The target is a nucleotidyl transferase of the AbiEii/AbiGii toxin family, from Actinomycetes.

Target sequence: MQAAEKLHAYSRTYEGGRVSSRAKDLVDLALIAHLFTLDADQLRRAIEDEFAARATHKKPQHLPPSPEQWREPFGQLAAAVGLDRDLDVGRGAAAAMFDPILKHQIQAGTWSPETQQWTNITTS

The binder is a 114-residue nanobody with the starting sequence: QVQLVESGGGLVQAEGSLRLSCLVSGDVDNVLGMGWYRQAPGKQREFVARILGTGTIEYADSVRGRFTISKDNSKKTLYLQMGSLQPEDTAVYYCRLRWGKYYWGQGTQVTVSS

In silico complex, binder last:
């Protein structure tokens, strides 16, 4: 699942990489939040499977904050694909999707890219 | 005004191939993503493949390895190369684009006979 793979890539701290390539991971997460209908149980399982299969770092308990050095490259990439160029808006969209799963706040539900909300939820 | 027009559907024998095209008309830029969906008779519309505005590609598990999505920005066309077609791939295939809101094409029928 692309969402799980991109979360794993984004949450990797301290590894070398081009700043524009790392900011693209957040742009992709924000695009997923705007484009994908996701099932909460499927997303949770895919995240667990991804971090178990590629155990370079621990599964985070919330979407990590974005480095300030990403602000300019994020803004350029986001604008090019029709997203808000504000880094905090982009991270916020991704966090709205991932945090309820990572924090175990919901058991079941469907992510709506149109409303940017989890719907038909069953809380944990 | 944005319109999507699918073409390339038709009747094909099992294990055959088809290439679908989706022409995007209108002056669009900064597209969030584009994709293909399908709906078989009596079933809900389902995701097939998409390209994010960043170029990242995703496939449904049922088509991974058999279908290839691509785009040609100069021709404003999205493609779906479908290989190893099976009767269960029979559906109306729809192109979708996200540019602010979602835009849908009219669909093109793909029929795979045994």
């Amino acid at each position: 699942m692309q969402a799980a793979e991109k979360l794993h890539a984004y949450s990797r701290t301290y590894e070398g990489g081009r700043v524009s390539s790392r900011a693209k991971d957040l742009v992709d997460l924000a695009l997923i939040a705007h484009l994908f209908t996701l099932d909460a149980d499927q997303l949770r399982r895919a995240i667990e499977d991804e971090f178990a299969a590629r155990a370079t770092h621990k599964k985070p308990q919330h979407l990590p904050p974005s480095p300030e050095q990403w602000r300019e490259p994020f803004g350029q990439l986001a604008a090019a694909v029709g997203l808000d160029r504000d880094l905090d808006v982009g991270r916020g969209a991704a966090a709205a999707m991932f945090d309820p799963i990572l924090k175990h706040q919901i058991q079941a539900g469907t992510w709506s890219p149109e409303t940017q909300q989890w719907t038909n939820i069953t809380t944990s | 005004q944005v319109q999507l027009v699918e073409s390339g559907g038709g009747l094909v024998q099992a294990e055959g191939s088809l290439r679908l095209s989706c022409l995007v008309s209108g002056d669009v830029d900064n597209v969030l993503g584009m994709g293909w969906y399908r709906q078989a008779p009596g079933k809900q519309r389902e995701f097939v493949a998409r390209i994010l505005g960043t170029g990242t590609i995703e496939y449904a598990d049922s088509v991974r390895g058999r279908f290839t999505i691509s785009k040609d920005n100069s021709k404003k066309t999205l493609y779906l190369q479908m290989g190893s077609l099976q009767p269960e791939d029979t559906a109306v295939y729809y192109c979708r684009l996200r540019w602010g809101k979602y835009y849908w094409g009219q669909g093109t029928q793909v029929t795979v006979s045994s």

The site is largely helical. Target Leu31, Leu35 and Phe36 form a hydrophobic patch, bordered by target Gln2, Lys24, Asp28 and His34 and by a helix end around target Val81. The starting nanobody reaches it with all three CDR loops. Binding here, including every structure and outcome, is a computed prediction rather than a measurement. Numbering is sequential along each chain, not an antibody scheme, and residues belong to the binder unless marked as the target's. Each trial modifies the current lead, initially the starting design, and is compared with it.

Trial 1 combines Leu52Tyr, Thr54Asp and Thr56Lys in CDR2 with Tyr102Phe in CDR3. Leu52 covers the hydrophobic patch, both threonines hydrogen-bond to target Asp28, and Tyr102 bonds to the backbone of target His34. The variant ranks far lower and has no reliable binding pose. Repulsion between Asp54 and target Asp28 is one plausible cause, though no mutation is isolated.

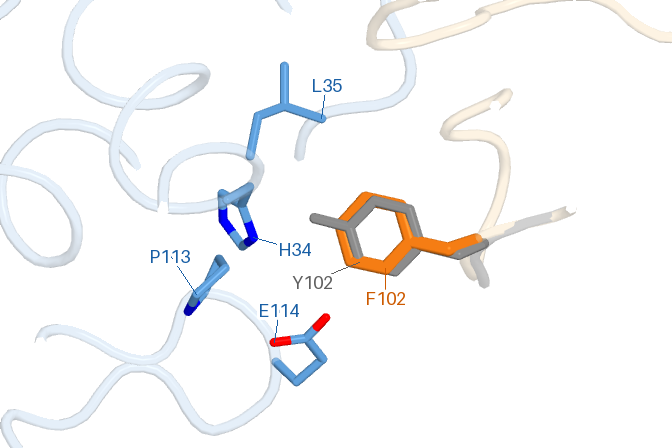
Tyr102Phe overlaid on the earlier pose near target His34, Leu35 and Glu114, with the old side chain gray, the new one orange and target residues blue. Dashes in these pictures mark polar contacts in a single prediction; the text counts only contacts that most of the models share.

Trial 2 makes Leu32Glu and Gly33Ser in CDR1, plus Thr54Leu and Thr56Trp. Leu32 lies against target Leu31, His34 and Gly82, Gly33 grazes target Leu35, and the threonines engage target Asp28. Predicted affinity is much lower, and the nanobody's placement becomes uncertain. A charge beside the hydrophobic patch and the loss of both threonine hydroxyls could each contribute.

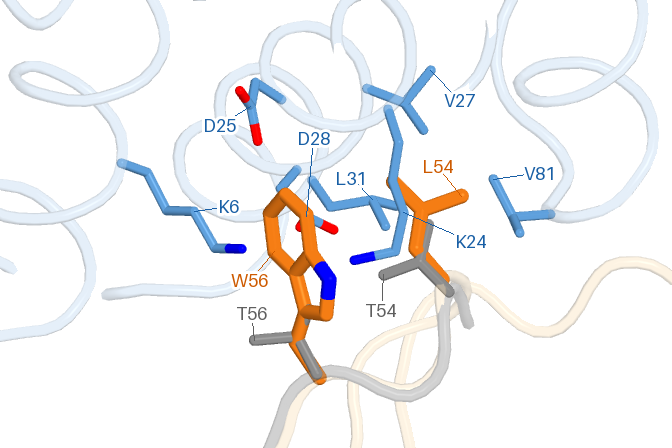
Thr56Trp and Thr54Leu overlaid on the earlier pose near target Lys24, Val27 and Asp28.

Trial 3 introduces Asp29Pro, Gly33Ala, Glu58Asn and Arg98Leu. Asp29 has no consistent partner, Gly33 borders target Leu35, Glu58 in CDR2 touches target Gln2 and Phe36, and Arg98 in CDR3 hydrogen-bonds to the backbone of target His34. The modelled interface deteriorates sharply, leaving no dependable pose. A leucine side chain cannot donate that hydrogen bond, which may be part of the cost.

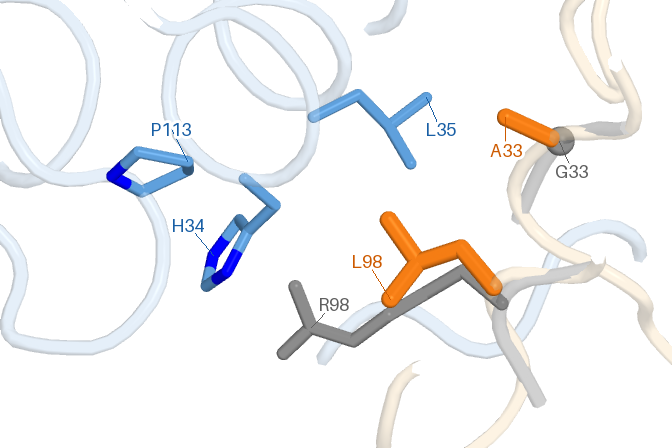
Arg98Leu and Gly33Ala overlaid on the earlier pose beside target His34, Leu35 and Pro113.

Trial 4 pairs Leu52Glu with Glu58Ile. Leu52 rests on target Leu31, Leu35 and Phe36, the last of which also meets Glu58. The pair is predicted to be very harmful, and no clear binding mode emerges. Glu52 is the likelier problem, since burying a carboxylate against nonpolar side chains is costly.

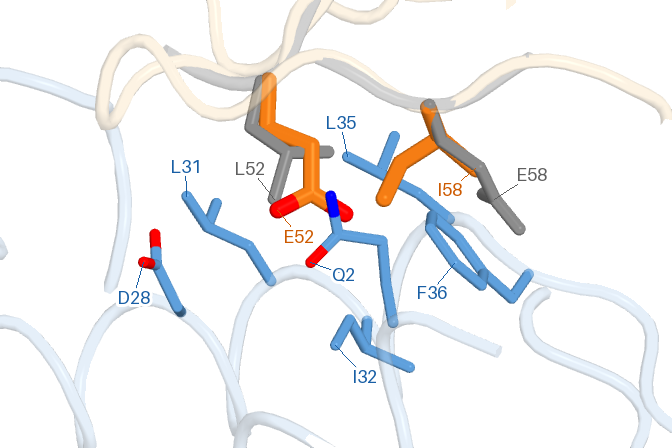
Leu52Glu and Glu58Ile overlaid on the earlier pose near target Gln2, Leu31, Leu35 and Phe36.

Trial 5 tests Gly53Ser with Tyr102Phe. Gly53 in CDR2 brushes target Leu31 and Val81, while Tyr102 meets target His34 and Glu114. This design ranks far lower and cannot be placed reliably. The loop may depend on glycine's backbone freedom, but the contacts do not explain so large an effect.

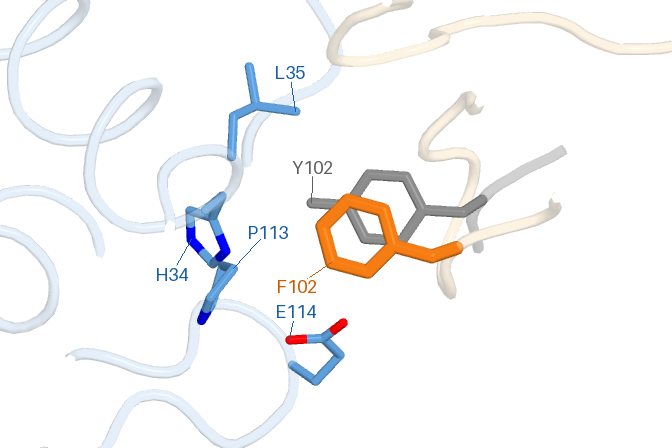
Tyr102Phe with target His34, Leu35, Pro113 and Glu114.

Trial 6 applies Leu32Thr and Gly33Trp, where the leucine contacts target Leu31, His34 and Gly82 and the glycine just reaches target Leu35. Predicted affinity is far lower, with no settled pose. Threonine offers less nonpolar surface, and tryptophan probably needs more room than glycine leaves.

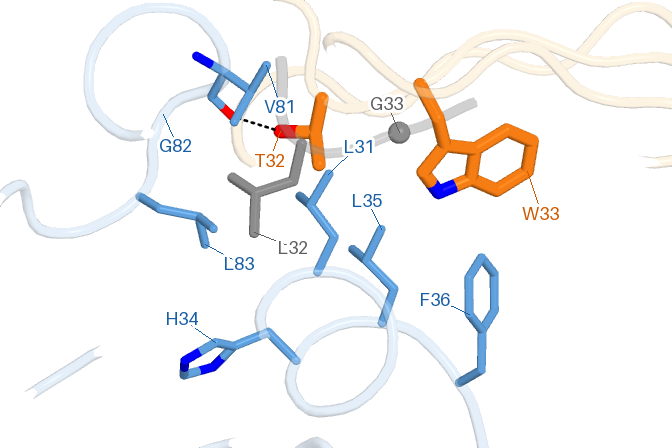
Leu32Thr and Gly33Trp with target Leu31, His34, Leu35 and Val81.

Trial 7 comprises Asn30Ile, Gly33Leu, Glu58Thr and Tyr102Thr. Asn30 in CDR1 touches target Ala80 and Val81 and shares a backbone hydrogen bond with target Gly82. The others adjoin target Leu35, Phe36 and His34, respectively. The set is predicted to be strongly harmful, and its contacts cannot be assigned. Replacement of Gly33 is a recurring suspect.

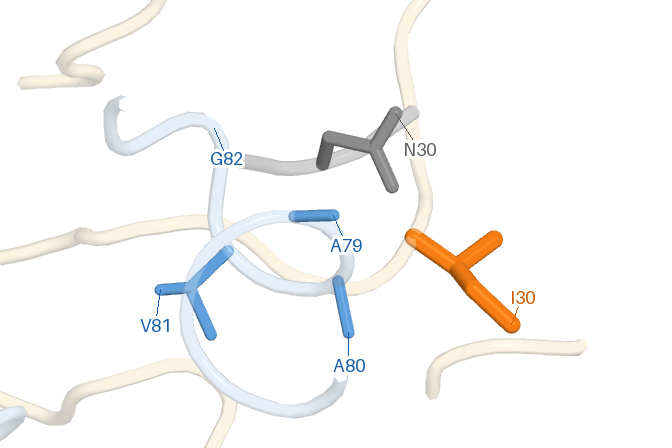
Asn30Ile overlaid on the earlier pose beside target Ala80, Val81 and Gly82.

Trial 8 couples Gly33Ser, at the edge of target Leu35, with Glu58Asn, where the glutamate meets target Gln2 and Phe36. The modelled interface deteriorates severely, and the pose is unresolved. Even a small side chain may crowd position 33, although a short, polar Asn58 could also suit target Phe36 poorly.

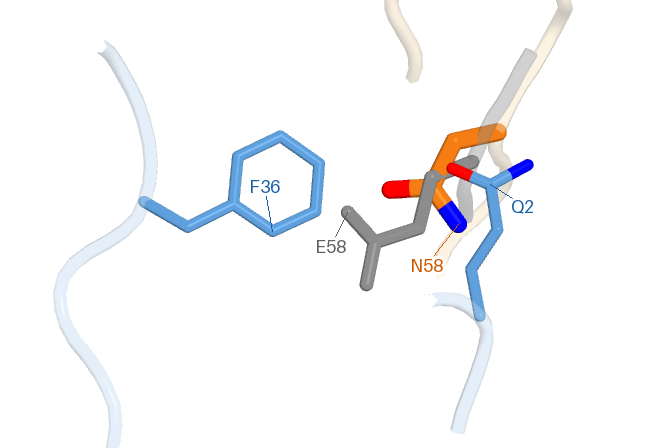
Glu58Asn with target Gln2 and Phe36.

Trial 9 combines Asn30Ser, Ile57Thr, Glu58Leu and Arg98Lys. Asn30 sits at target Ala80 to Gly82, the Ile57 backbone bonds to target Gln2, Glu58 touches target Gln2 and Phe36, and Arg98 engages target His34 and Leu35. The variant ranks higher and becomes the current lead.

Ser30 hydrogen-bonds to the backbone of target Ala80, replacing the bond to target Gly82, and Leu58 additionally reaches target Ile32. Thr57 and Lys98 preserve their predecessors' contacts. Elsewhere, framework Phe47 meets target Phe36, and Leu32 trades target His34 for target Leu35 and Leu83. Thr54 loses target Leu31, and Tyr102 loses its hydrogen bond. Fuller coverage of the hydrophobic patch may explain the gain, but the credit belongs to the whole set.

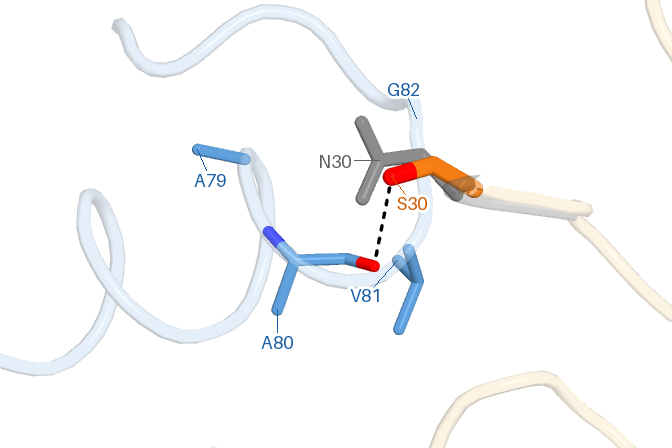
Asn30Ser with target Ala79, Ala80, Val81 and Gly82.

Trial 10 makes Thr56Phe and Leu58Ile. Thr56 hydrogen-bonds to target Lys24 and Asp28, and Leu58 lies against target Gln2, Ile32 and Phe36. Predicted affinity is lower. Ile58 keeps the same partners, whereas Phe56 touches target Gln2, Lys6 and Asp28 without hydrogen bonding. Thr57 also loses its bond to target Gln2, though Arg50 gains one to the backbone of target Leu35. The missing Thr56 hydroxyl is the probable cost.

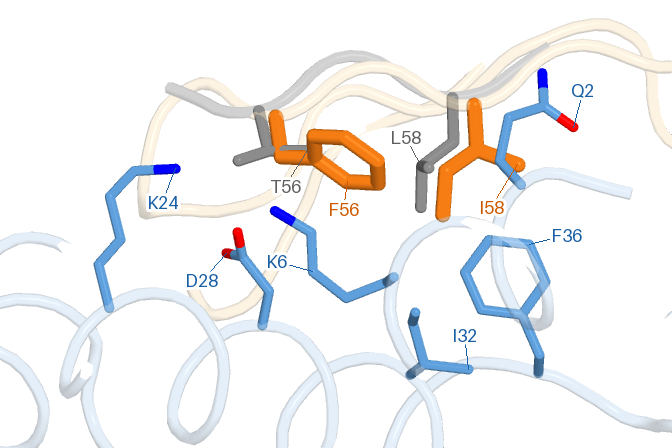
Thr56Phe and Leu58Ile with target Gln2, Lys24, Asp28, Ile32 and Phe36.

Trial 11 pairs Ser30Asn with Thr54Asp. Ser30 bonds to target Ala80, while Thr54 touches target Lys24 and Val27 and bonds to target Asp28. The design ranks far lower, without a trustworthy pose. Because Asn30 is compatible with the starting complex, suspicion falls on Asp54, which would set one carboxylate against another.

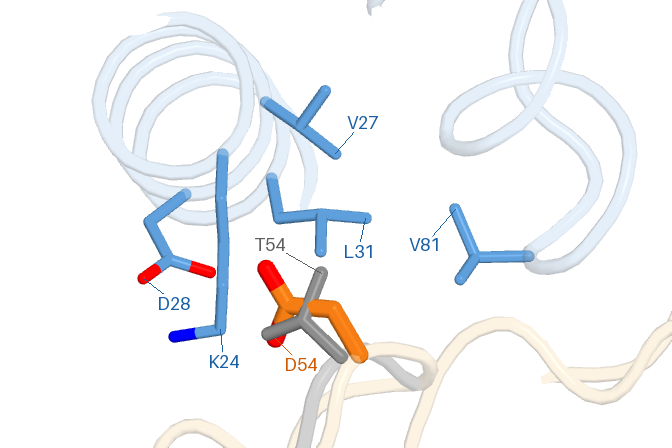
Thr54Asp overlaid on the earlier pose near target Lys24, Val27 and Asp28.

Trial 12 tests Leu58Ile with Tyr102Phe. Leu58 contacts target Gln2, Ile32 and Phe36, and Tyr102 now only skims target His34, Leu35 and Glu114. The modelled interface improves, and both mutations pass into the current lead. Ile58 retains leucine's partners, while Phe102 settles against target Leu35, Pro113 and Glu114. With the tyrosine's hydrogen bond already gone, removing the hydroxyl may let the ring sit closer, although Ile58 may also contribute. Both mutations appear in earlier, lower-ranked variants, suggesting that their companions or the surrounding sequence account for those losses.

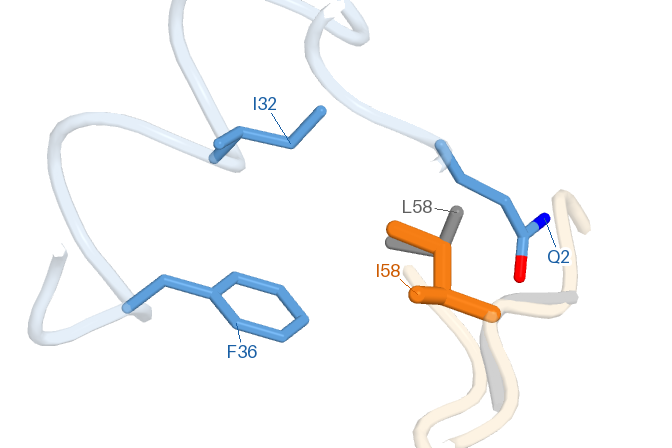
Leu58Ile with target Gln2, Ile32 and Phe36.

Trial 13 introduces Arg50Thr and Tyr59Leu in CDR2. Arg50 leans on target Leu35 and Phe36, and the Tyr59 backbone bonds to target Gln2. The pair is predicted to be harmless, ranking about the same, and is not carried forward. Thr50 keeps only target Phe36, and Leu59 preserves the backbone bond, which needs no particular side chain. Leu32 also leaves target Leu35, but Arg96 gains a hydrogen bond to that residue's backbone, perhaps offsetting the losses.

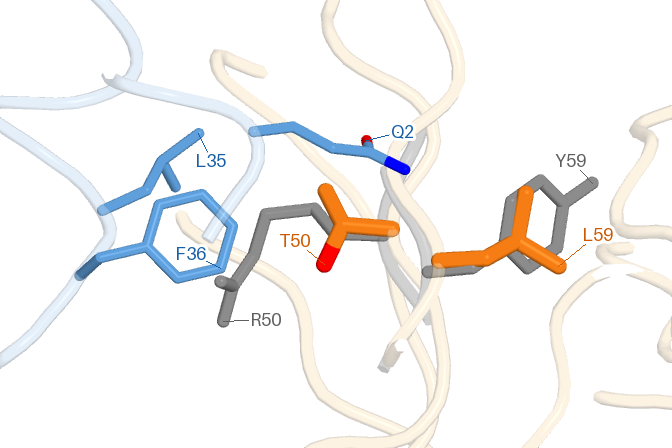
Arg50Thr and Tyr59Leu with target Gln2, Leu35 and Phe36.

Trial 14 applies Thr57Ile and Lys98Leu. Thr57 bonds through its backbone to target Gln2, while Lys98 lies along target Leu35 and bonds to the backbone of target His34. Predicted affinity is much lower, and the binding mode is undefined. Ile57 makes the same backbone bond in the starting design, so loss of the donor at position 98 is the likelier cause.

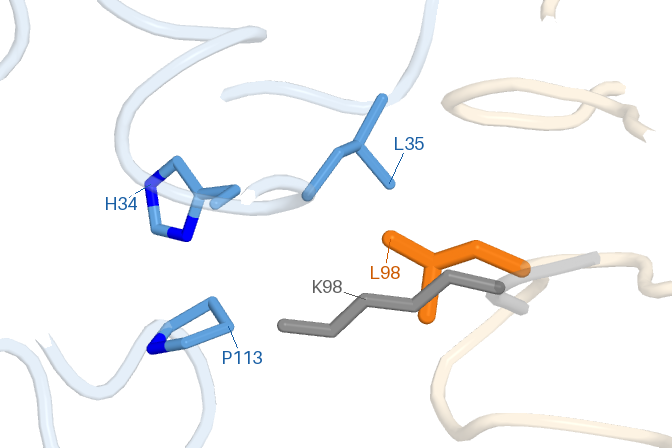
Lys98Leu with target His34, Leu35 and Pro113.

Trial 15 couples Leu32Tyr with Gly53Lys. Leu32 nestles among target Leu31, His34, Leu35, Gly82 and Leu83, and Gly53 lightly touches target Leu31 and Val81. The variant ranks lower. Tyr32 keeps these partners except target Gly82, Lys53 rests on target Val81, and Thr54 loses target Val27. The added bulk may shift the loops. Size alone cannot explain position 53, however, since this variant retains a pose and the Ser53 variant, in a different background, does not.

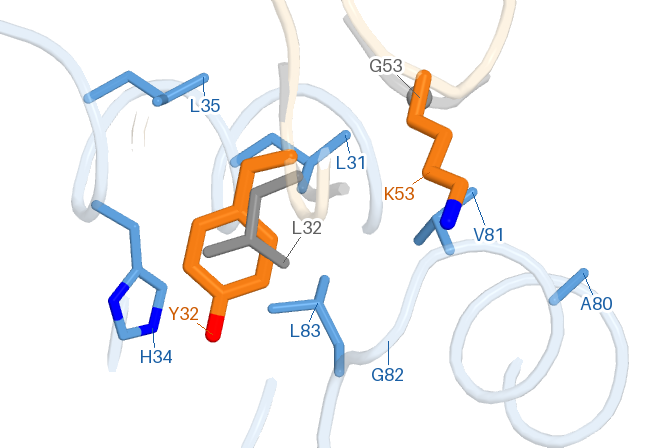
Leu32Tyr and Gly53Lys with target Leu31, His34, Leu35, Val81 and Leu83.

Trial 16 comprises Leu32Phe, Gly33Pro, Thr57Asn and Ile58Val. Leu32 and Gly33 adjoin target Leu35, Thr57 bonds to target Gln2, and Ile58 contacts target Gln2, Ile32 and Phe36. Together the mutations are predicted to be very harmful, with no credible pose. As with every replacement of Gly33, crowding or backbone strain is plausible, but accompanying mutations prevent a firm assignment.

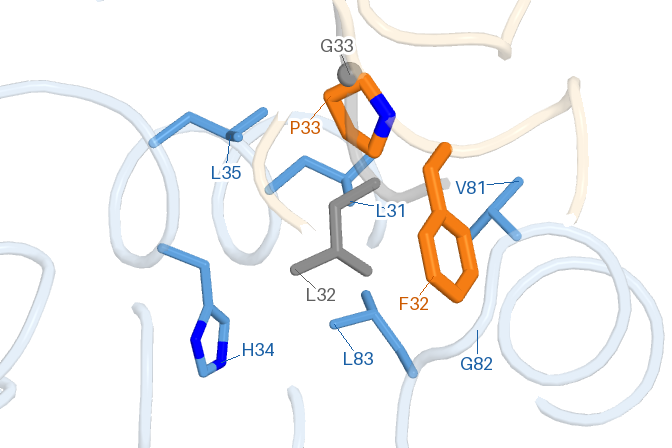
Leu32Phe and Gly33Pro overlaid on the earlier pose near target Leu31, His34, Leu35 and Leu83.

The best design overall comes from trial 12 and carries Asn30Ser, Ile57Thr, Glu58Ile, Arg98Lys and Tyr102Phe. It ranks far higher than the starting design, and its interface is modelled with confidence.

Final sequence: QVQLVESGGGLVQAEGSLRLSCLVSGDVDSVLGMGWYRQAPGKQREFVARILGTGTTIYADSVRGRFTISKDNSKKTLYLQMGSLQPEDTAVYYCRLKWGKFYWGQGTQVTVSS

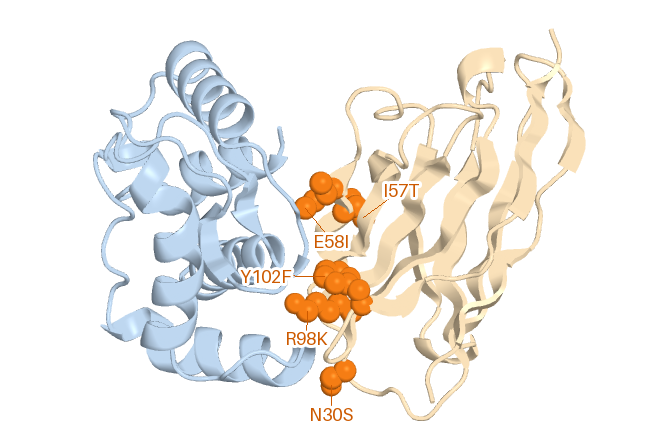
The whole final complex, with the target pale blue, the binder pale orange and side chains that differ from the start as orange spheres.

The predictions favor a binder that covers the hydrophobic patch and satisfies its polar rim. The cover comes from aliphatic Leu32 and Leu52 around target Leu31, Ile58 and Phe47 at target Phe36, and aromatic Phe102 against target Leu35 and Pro113. At the rim, they favor small hydroxyl side chains at positions 54 and 56 for target Asp28, and a long donor, lysine or arginine, at position 98 for the backbone of target His34. Positions 57 and 59 hold target Gln2 through their backbones and, like position 50, appear to allow some variation. Framework Arg64 adds a salt bridge to target Glu5.

The predictions disfavor acidic residues at positions 32, 52 and 54, aromatic residues at 32 and 56, leucine at 98, and replacement of Gly33 or Gly53. Each of these preferences is inferred from mutations made in combination.